# Nanobody variants against a YdhG-like domain-containing protein

The target is a YdhG-like domain-containing protein from Aliiglaciecola.

Target sequence: MVFQANPNVIEHIKQCPDIAQEALLCLRELLLNVANNTPEIKHLEETFKWGEPSYITKTGSTLRMDWKPSKPAHISVFVNCQTKLIETFKELYPQELSYVGNREIALPLNKPLPLQVLAHCFELTFKYQKIKHLPLLGC

Starting nanobody, numbered sequentially along the chain: EVQLVESGGGLVQPGGSLRLSCAASGGFLSLITVGWFRQAPGKEREFVAAIDRIYGRTAYADSVKGRFTISADNSKNTAYLQMNSLKPEDTAVYYCAKKNYDGTLDWGQGTLVTVSS

The two are predicted to dock like this:
Amino acid sequence: MVFQANPNVIEHIKQCPDIAQEALLCLRELLLNVANNTPEIKHLEETFKWGEPSYITKTGSTLRMDWKPSKPAHISVFVNCQTKLIETFKELYPQELSYVGNREIALPLNKPLPLQVLAHCFELTFKYQKIKHLPLLGC
Amino acid sequence: EVQLVESGGGLVQPGGSLRLSCAASGGFLSLITVGWFRQAPGKEREFVAAIDRIYGRTAYADSVKGRFTISADNSKNTAYLQMNSLKPEDTAVYYCAKKNYDGTLDWGQGTLVTVSS
Repeated sequence: MVFQANPNVIEHIKQCPDIAQEALLCLRELLLNVANNTPEIKHLEETFKWGEPSYITKTGSTLRMDWKPSKPAHISVFVNCQTKLIETFKELYPQELSYVGNREIALPLNKPLPLQVLAHCFELTFKYQKIKHLPLLGC
Repeated sequence: EVQLVESGGGLVQPGGSLRLSCAASGGFLSLITVGWFRQAPGKEREFVAAIDRIYGRTAYADSVKGRFTISADNSKNTAYLQMNSLKPEDTAVYYCAKKNYDGTLDWGQGTLVTVSS
């Protein structure tokens, strides 16, 4: 897998409070690990969309993550609201994750990150174009 | 920064067993890909074992296969190395390491294992 990093994303993450910075860097390491362990993913681009760290694959839907001063106790993972991603995650992980609307996973900074659950969500997001026609995205 | 702390080293007789632990500290950081390395006096640091905590995949050096078992506690930021059938050749300082995506390693301080009668 080829990773096209954007150094400005790391700089953005470093401007967050220490707890949020650590959590976002952990999620960044997780998504890179997922992409590297998923054979369908040949290229991963790190960039900004709407001012938020964003991760783009040819095979998937864009994944975004950030910390916002308006919700200081959480970080968030965002997906495209027109996909089946959040509705599928709600079926698979109704109690393991907290959802806000149809595009956001809210992750409290006072709890450990559910890394195995998030890894599966990231895999589905990065493969979305190949699995979007399947019931529960093939799960 | 991730802080890795090894424990469980000591003096053991040949044929004995030890269990090493590696704990990560520093908030939300976790041991996604974790390995054990060892360095005997006057020798280069060598790979011993590794585990991928997301996918559960393991790898071992040929010299320890069948004797050592790496594991991780998914409810804690902790990895373990169970060392059975220890030999004098296993005497070394054992280091826990976290592998980053770019291939670089973050190291613990090491724990000494001495296998001697």

Nothing here is measured in the lab: the structures are computed, and every effect is judged from the predicted interface.

## Ile54 to Asn and Tyr101 to Leu

With these swaps, affinity for the target will probably fall sharply. In the starting design, Ile54 in CDR2 rests against target Leu30 and Leu115, and Tyr101 in CDR3 against target Leu32 and Asn36. The variant cannot be placed reliably. A polar side chain among leucines and a lost aromatic ring are both plausible causes. The starting design remains the working design.

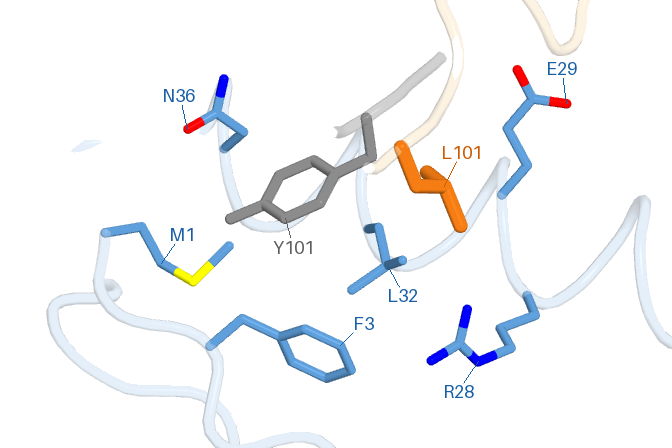
Tyr101 to Leu, laid onto the earlier pose near target Leu32 and Asn36, with the old side chain gray, the new one orange and target residues blue. Dashes in these pictures mark polar contacts in a single prediction; only those that persist from model to model count as bonds in the text.

## Asp52 to Ala and Tyr101 to Leu

Introduced into the binder, these swaps give a predicted affinity that is severely compromised. Asp52 in CDR2 only grazes target Asn33, and again no dependable pose emerges. Suspicion falls on the repeated loss of Tyr101, though Asp52 could help shape its loop. Neither swap is kept.

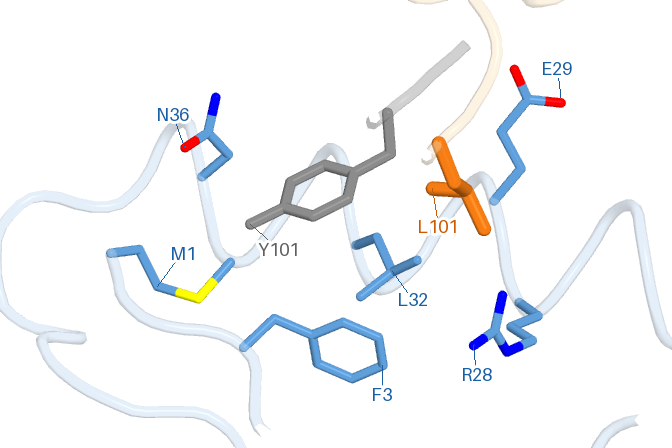
Tyr101 to Leu, overlaid on the earlier pose near target Glu29, Leu32 and Asn36.

## Phe28 to Gly and Ile32 to Leu

Against the target, these CDR1 swaps are predicted to make for a better binder. Phe28 lies against target Ile19, Ala23, Leu109 and Leu113, whereas Gly28 just brushes Glu22 and Leu25. Binder Leu32 keeps the isoleucine's contacts with target Glu29 and Leu30 and also reaches Leu115.

The pose shifts. Binder Ser30 meets target Cys26, binder Arg53 meets target Leu115, and binder Ile54 trades target Leu115 for Asn33. Binder Tyr55 stops nestling against target Asn37, and binder Arg57 loses its hydrogen bond to that residue. Removing the bulky ring may let the leucine settle against the helices, but the swaps cannot be credited separately. This becomes the working design.

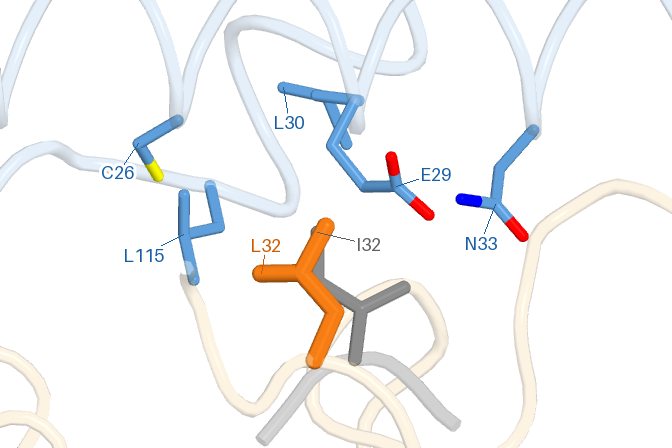
Ile32 to Leu, with target Glu29, Leu30 and Leu115.

## Ile54 to Thr and Tyr55 to Met

This variant is thought to leave the binder far less able to bind the target. In the working design, Ile54 touches target Leu30 and Asn33, and binder Tyr55 hydrogen bonds to target Asn37. Threonine offers less nonpolar surface and methionine has no hydroxyl, which may explain why the model finds no trustworthy placement. Both swaps are dropped.

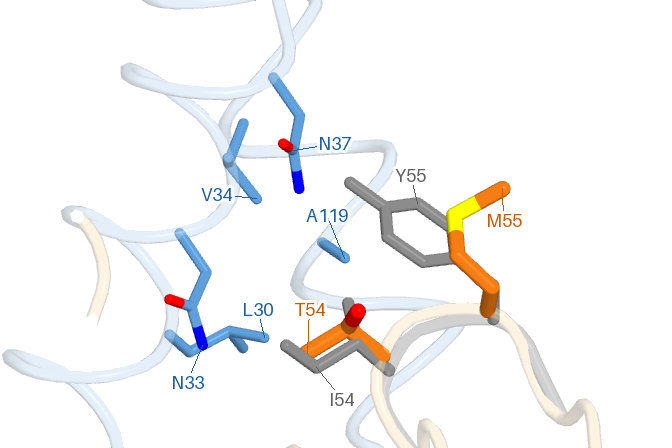
Ile54 to Thr and Tyr55 to Met, near target Leu30, Asn33 and Asn37.

## Gly28 to Met and Tyr101 to Leu

In the presence of these swaps, predicted binding appears greatly diminished. Binder Tyr101 lies along target Leu32 and Asn33, with backbone hydrogen bonds to Glu29 and Asn36, while binder Gly28 hardly meets the target. The variant's pose is uncertain. Leucine may cover this helix less well than a broad ring, though methionine also adds bulk to CDR1. The working design stands.

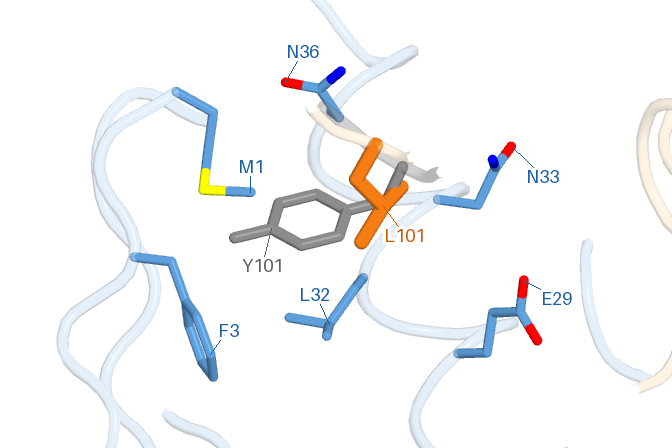
Tyr101 to Leu, beside target Glu29, Leu32, Asn33 and Asn36.

## Gly27 to Glu and Arg53 to Gln

With these swaps, affinity will probably increase. Gly27 in CDR1 has no lasting contact, but Glu27 forms a salt bridge with target Lys14. Gln53 in CDR2 rests on target Leu115 as the arginine does, without carrying a charge against that nonpolar side chain. Binder Tyr101 loses its backbone hydrogen bond to target Glu29. Either swap could account for the gain, and both enter the working design.

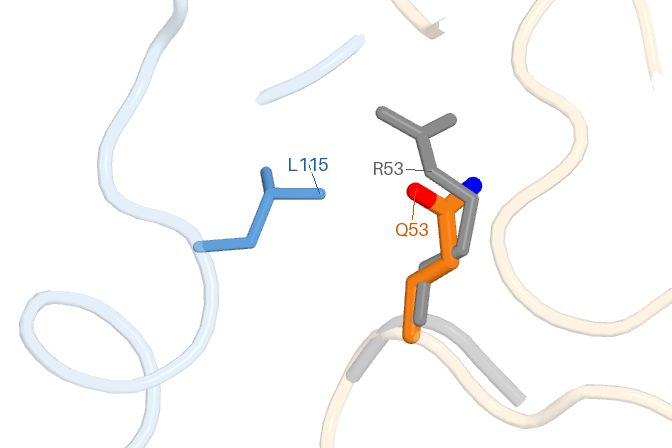
Arg53 to Gln, next to target Leu115.

## Ile54 to Arg and Tyr55 to His

Introduced into the binder, this pair gives a modelled affinity that is badly compromised. Ile54 sits against target Leu30 and Asn33, and binder Tyr55 against target Asn37, but the variant has no credible pose. A long, charged arginine probably suits the leucine poorly, and histidine has a shorter reach than tyrosine. The pair is set aside.

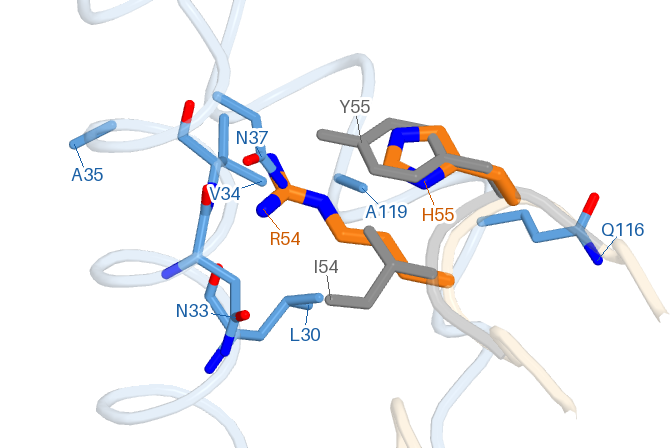
Ile54 to Arg and Tyr55 to His, laid onto the earlier pose near target Leu30, Asn33 and Asn37.

## Leu29 to Ser and Thr33 to Val

Against the target, these swaps are expected to make for a better binder. Neither CDR1 position holds a steady contact before or after, although binder Tyr55 regains a hydrogen bond to target Asn37. The contacts at the swapped sites do not explain the gain, which may come through loop shape. Both swaps join the working design.

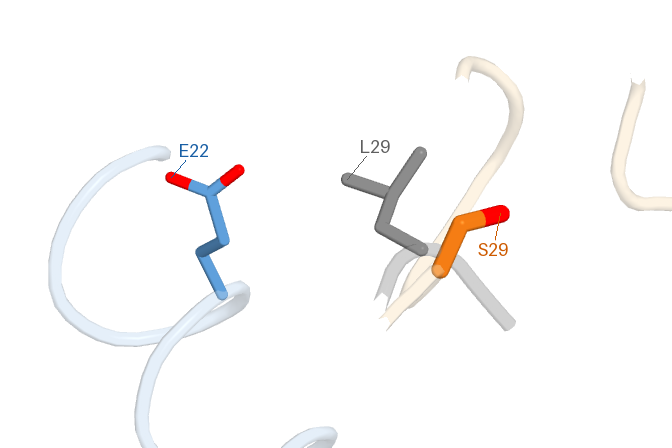
Leu29 to Ser, with target Glu22.

## Gly28 to Arg and Leu32 to Tyr

This variant is thought to leave the binder less able to bind. Arg28, like the glycine, only skims target Glu29. Binder Tyr32 keeps the leucine's contacts with target Glu29, Leu30 and Leu115 and adds a hydrogen bond to the Cys26 backbone. However, binder Gln53 leaves target Leu115, Tyr55 loses its bond to target Asn37, and Tyr101 no longer leans on target Asn36. The extra bulk may push the other loops away. Neither swap is kept.

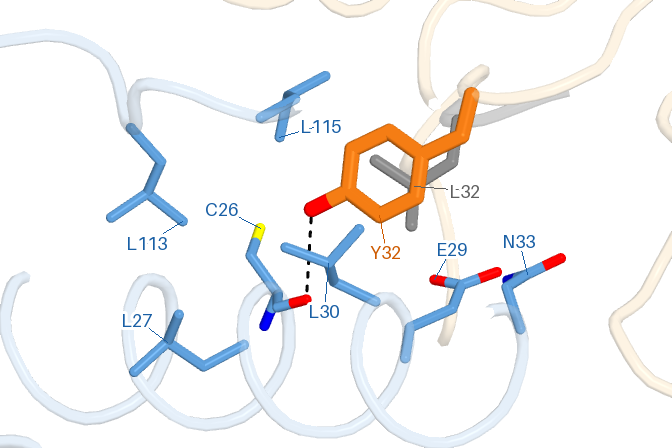
Leu32 to Tyr, among target Cys26, Glu29, Leu30 and Leu115.

## Glu27 to Trp and Leu32 to Val

In the presence of these swaps, computed binding appears much diminished. Trp27 replaces the salt bridge with close contact to target Ile10, Lys14 and Leu25. Binder Val32 still meets target Glu29 but seems too short for Leu30 and Leu115. Framework Ser75 picks up target Pro112, while binder Tyr55 loses its bond to target Asn37 and Tyr101 its snug fit against target Asn36. The working design is unchanged.

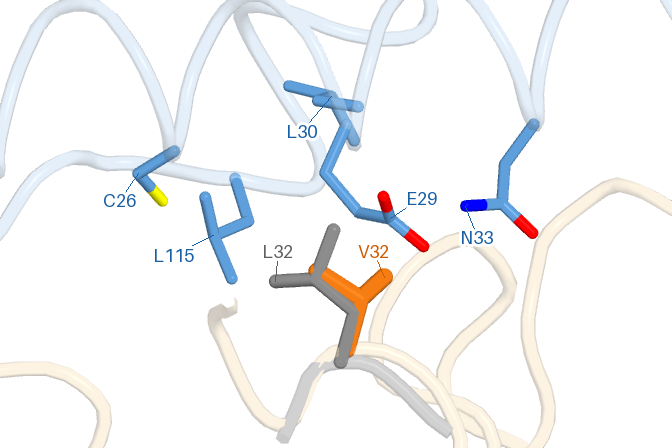
Leu32 to Val, near target Glu29, Leu30 and Leu115.

## Glu27 to Gln and Ile54 to His

With this pair, affinity will probably drop steeply. Gln27 lacks the charge that pairs with target Lys14, and His54 puts a polar ring where isoleucine meets target Leu30 and Asn33. The model cannot settle on a pose, so the cause stays open. Both swaps are discarded.

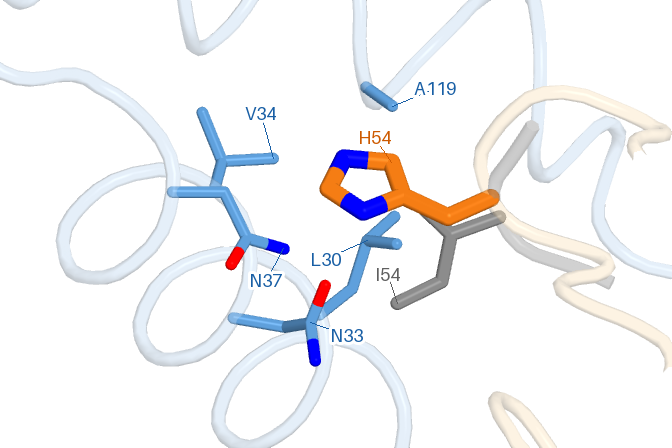
Ile54 to His, near target Leu30 and Asn33.

## Tyr55 to Phe and Lys98 to Leu

Introduced into the binder, these swaps give an expected affinity that is heavily compromised. Without a hydroxyl, Phe55 loses the hydrogen bond to target Asn37 and only brushes Gln116. In CDR3, Leu98 has no stable contact in place of the lysine's salt bridge with target Glu29. Binder Tyr101 recovers its backbone bond to Glu29, which apparently cannot offset these polar losses. The working design stays.

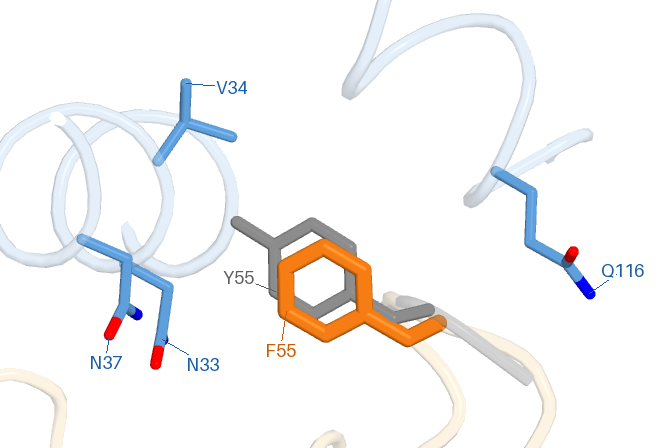
Tyr55 to Phe, with target Asn37 and Gln116.

## Gly56 to Asp and Tyr101 to Met

Against the target, these swaps are predicted to make for a far worse binder. Asp56 in CDR2 presses on target Gln116, which the glycine scarcely reaches. Binder Met101 retains target Leu32 and Asn36 but loses the tyrosine's contacts with Met1 and Asn33 and its backbone bond to Asn36. Binder Gln53 gains a backbone bond to target Gln116, and Ser75 meets target Pro112. The loss fits a need for the ring at 101, though Asp56 may contribute. Neither swap is adopted.

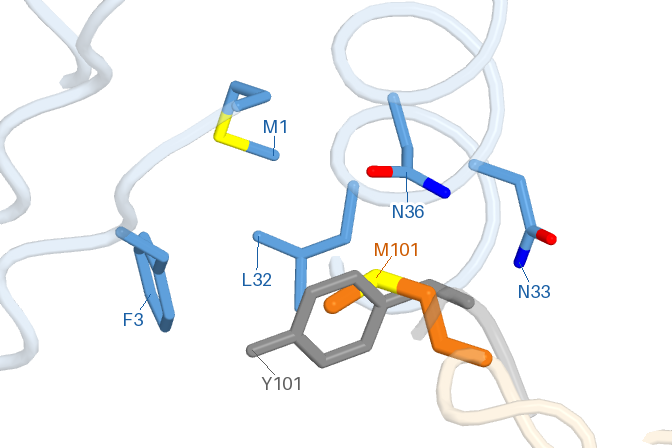
Tyr101 to Met, beside target Met1, Leu32, Asn33 and Asn36.

## Glu27 to Gly and Val33 to Ile

This variant is thought to leave the binder about as able to bind as before. Gly27 gives up the salt bridge with target Lys14, binder Ile33 makes a faint new contact with target Asn33, and binder Tyr55 loses its bond to target Asn37. Both polar links therefore look dispensable, unless the isoleucine compensates. The working design keeps Glu27 and Val33.

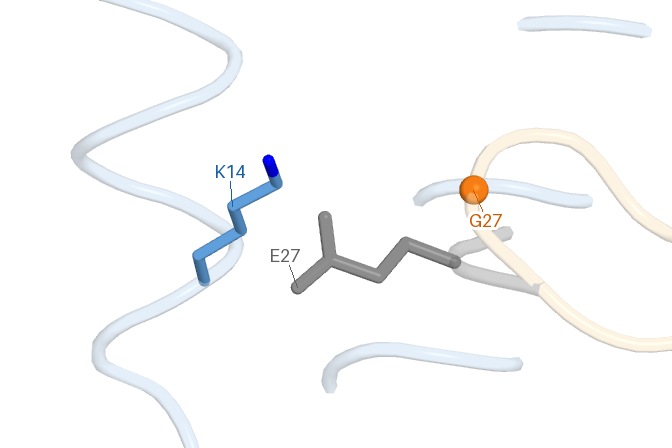
Glu27 to Gly, with target Lys14.

## Leu32 to Tyr and Ile54 to Leu

In the presence of these swaps, modelled binding appears sharply diminished. Both original side chains touch target Leu30, and the variant has no reliable pose. Tyr32 still allows a pose when paired with Arg28, so even a change of branching at 54 may be costly, at least alongside the larger ring. The pair is dropped.

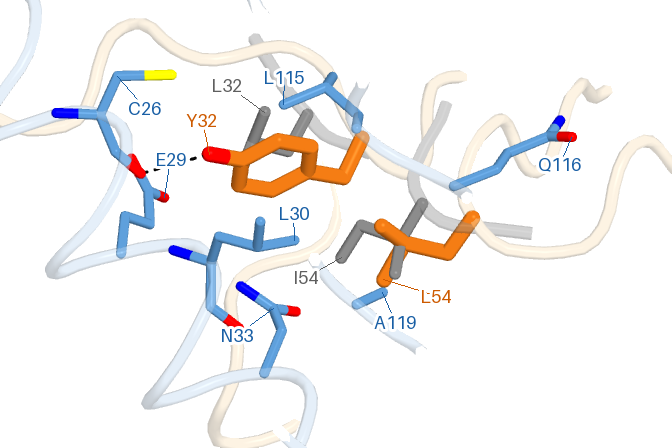
Leu32 to Tyr and Ile54 to Leu, near target Leu30, Asn33 and Leu115.

## Gly28 to Tyr and Leu32 to Arg

With these swaps, affinity will probably decrease greatly. Binder Gly28 just grazes target Glu29, while binder Leu32 fits against Glu29, Leu30 and Leu115. The variant cannot be positioned with any certainty. Arginine might pair with the glutamate but would bring charge against the leucines, and Tyr28 may crowd the loop. The working design stands.

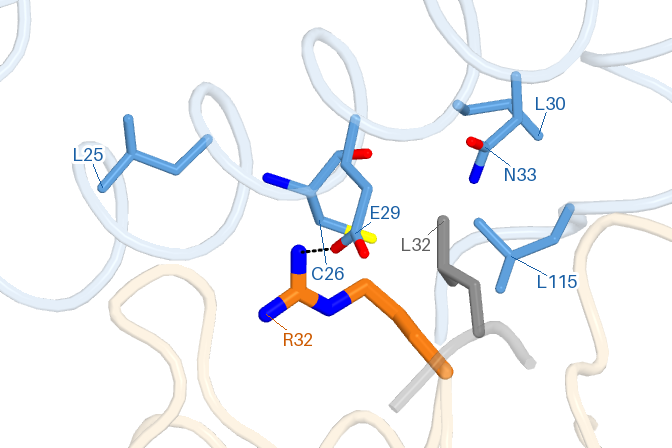
Leu32 to Arg, among target Glu29, Leu30 and Leu115.

## Leu32 to Ala and Gly56 to Ser

Introduced into the binder, these swaps give a predicted affinity that is seriously compromised. Ala32 keeps only a slight touch on target Leu115. Ser56 and the backbone of binder Gln53 gain hydrogen bonds to target Gln116, and binder Ser75 meets target Pro112. Meanwhile, binder Tyr55 loses its bond to target Asn37, and Tyr101 draws back from target Met1 and Asn36. The new bonds seem a poor substitute for the leucine's nonpolar contact. Neither swap is kept.

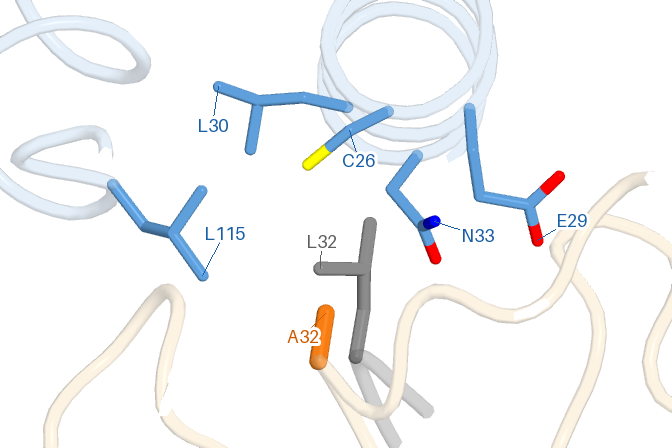
Leu32 to Ala, near target Glu29, Leu30 and Leu115.

## Ser30 to Arg and Asp102 to Leu

Against the target, these swaps are expected to make for a worse binder. Ser30 in CDR1 rests on target Cys26, and Arg30 adds contacts with Leu25 and Glu29 and a salt bridge with Glu22. In CDR3, Leu102 only skims target Asn36, as the aspartate does. The contacts do not explain the decline, and both swaps are left out.

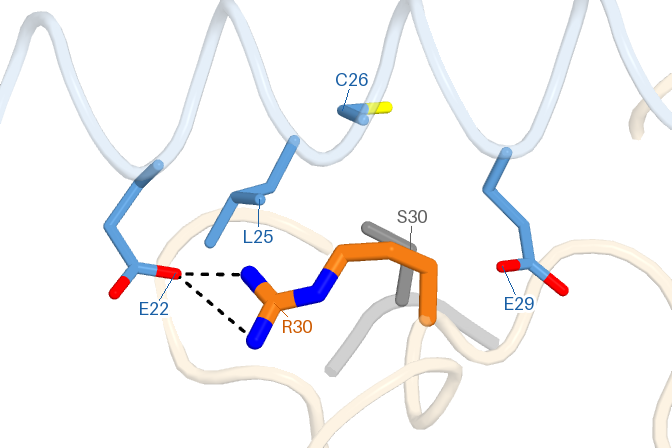
Ser30 to Arg, with target Glu22, Leu25, Cys26 and Glu29.

## The final design

The best design overall carries Gly27 to Glu, Phe28 to Gly, Leu29 to Ser, Ile32 to Leu, Thr33 to Val and Arg53 to Gln. It is predicted to bind far better than the start, and its interface is modelled with confidence.

Final sequence: EVQLVESGGGLVQPGGSLRLSCAASGEGSSLLVVGWFRQAPGKEREFVAAIDQIYGRTAYADSVKGRFTISADNSKNTAYLQMNSLKPEDTAVYYCAKKNYDGTLDWGQGTLVTVSS

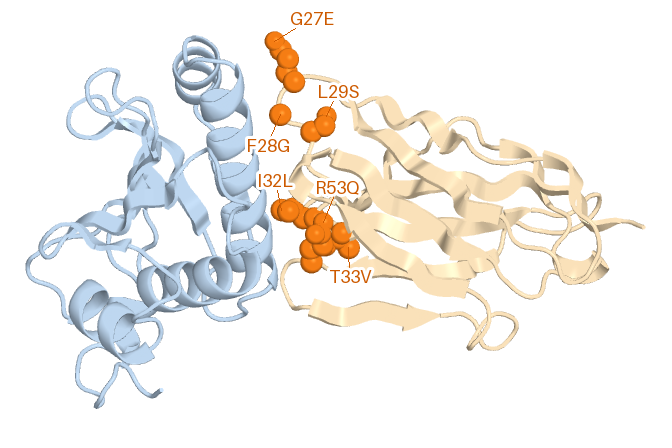
The final complex, with the target pale blue, the binder pale orange and the side chains that differ from the start as orange spheres.

## What this target wants from a binder

The predictions favor nonpolar side chains of the right size and shape against the target helix running from Glu22 to Asn37 and against nearby Leu115. Binder position 32 does best with leucine, reaching target Glu29, Leu30 and Leu115. Position 54 favors isoleucine against target Leu30 and Asn33, and position 101 favors tyrosine across target Met1, Leu32, Asn33 and Asn36. Every variant that replaces one of these residues fares worse, although each also carries a second swap.

Around this core, the predictions favor keeping binder Lys98 opposite target Glu29, Tyr55 near target Asn37 and Gln53 on target Leu115, with small residues at 28, 30 and 56. Framework Asn77 hydrogen bonds to target Glu22 but is untested, and the salt bridge from binder Glu27 to target Lys14 appears optional.

The predictions argue against shrinking, enlarging or charging binder Leu32, placing polar residues at 54, and removing the ring at 101. Added hydrogen bonds and salt bridges do not by themselves signal a better design, especially when the core contacts loosen.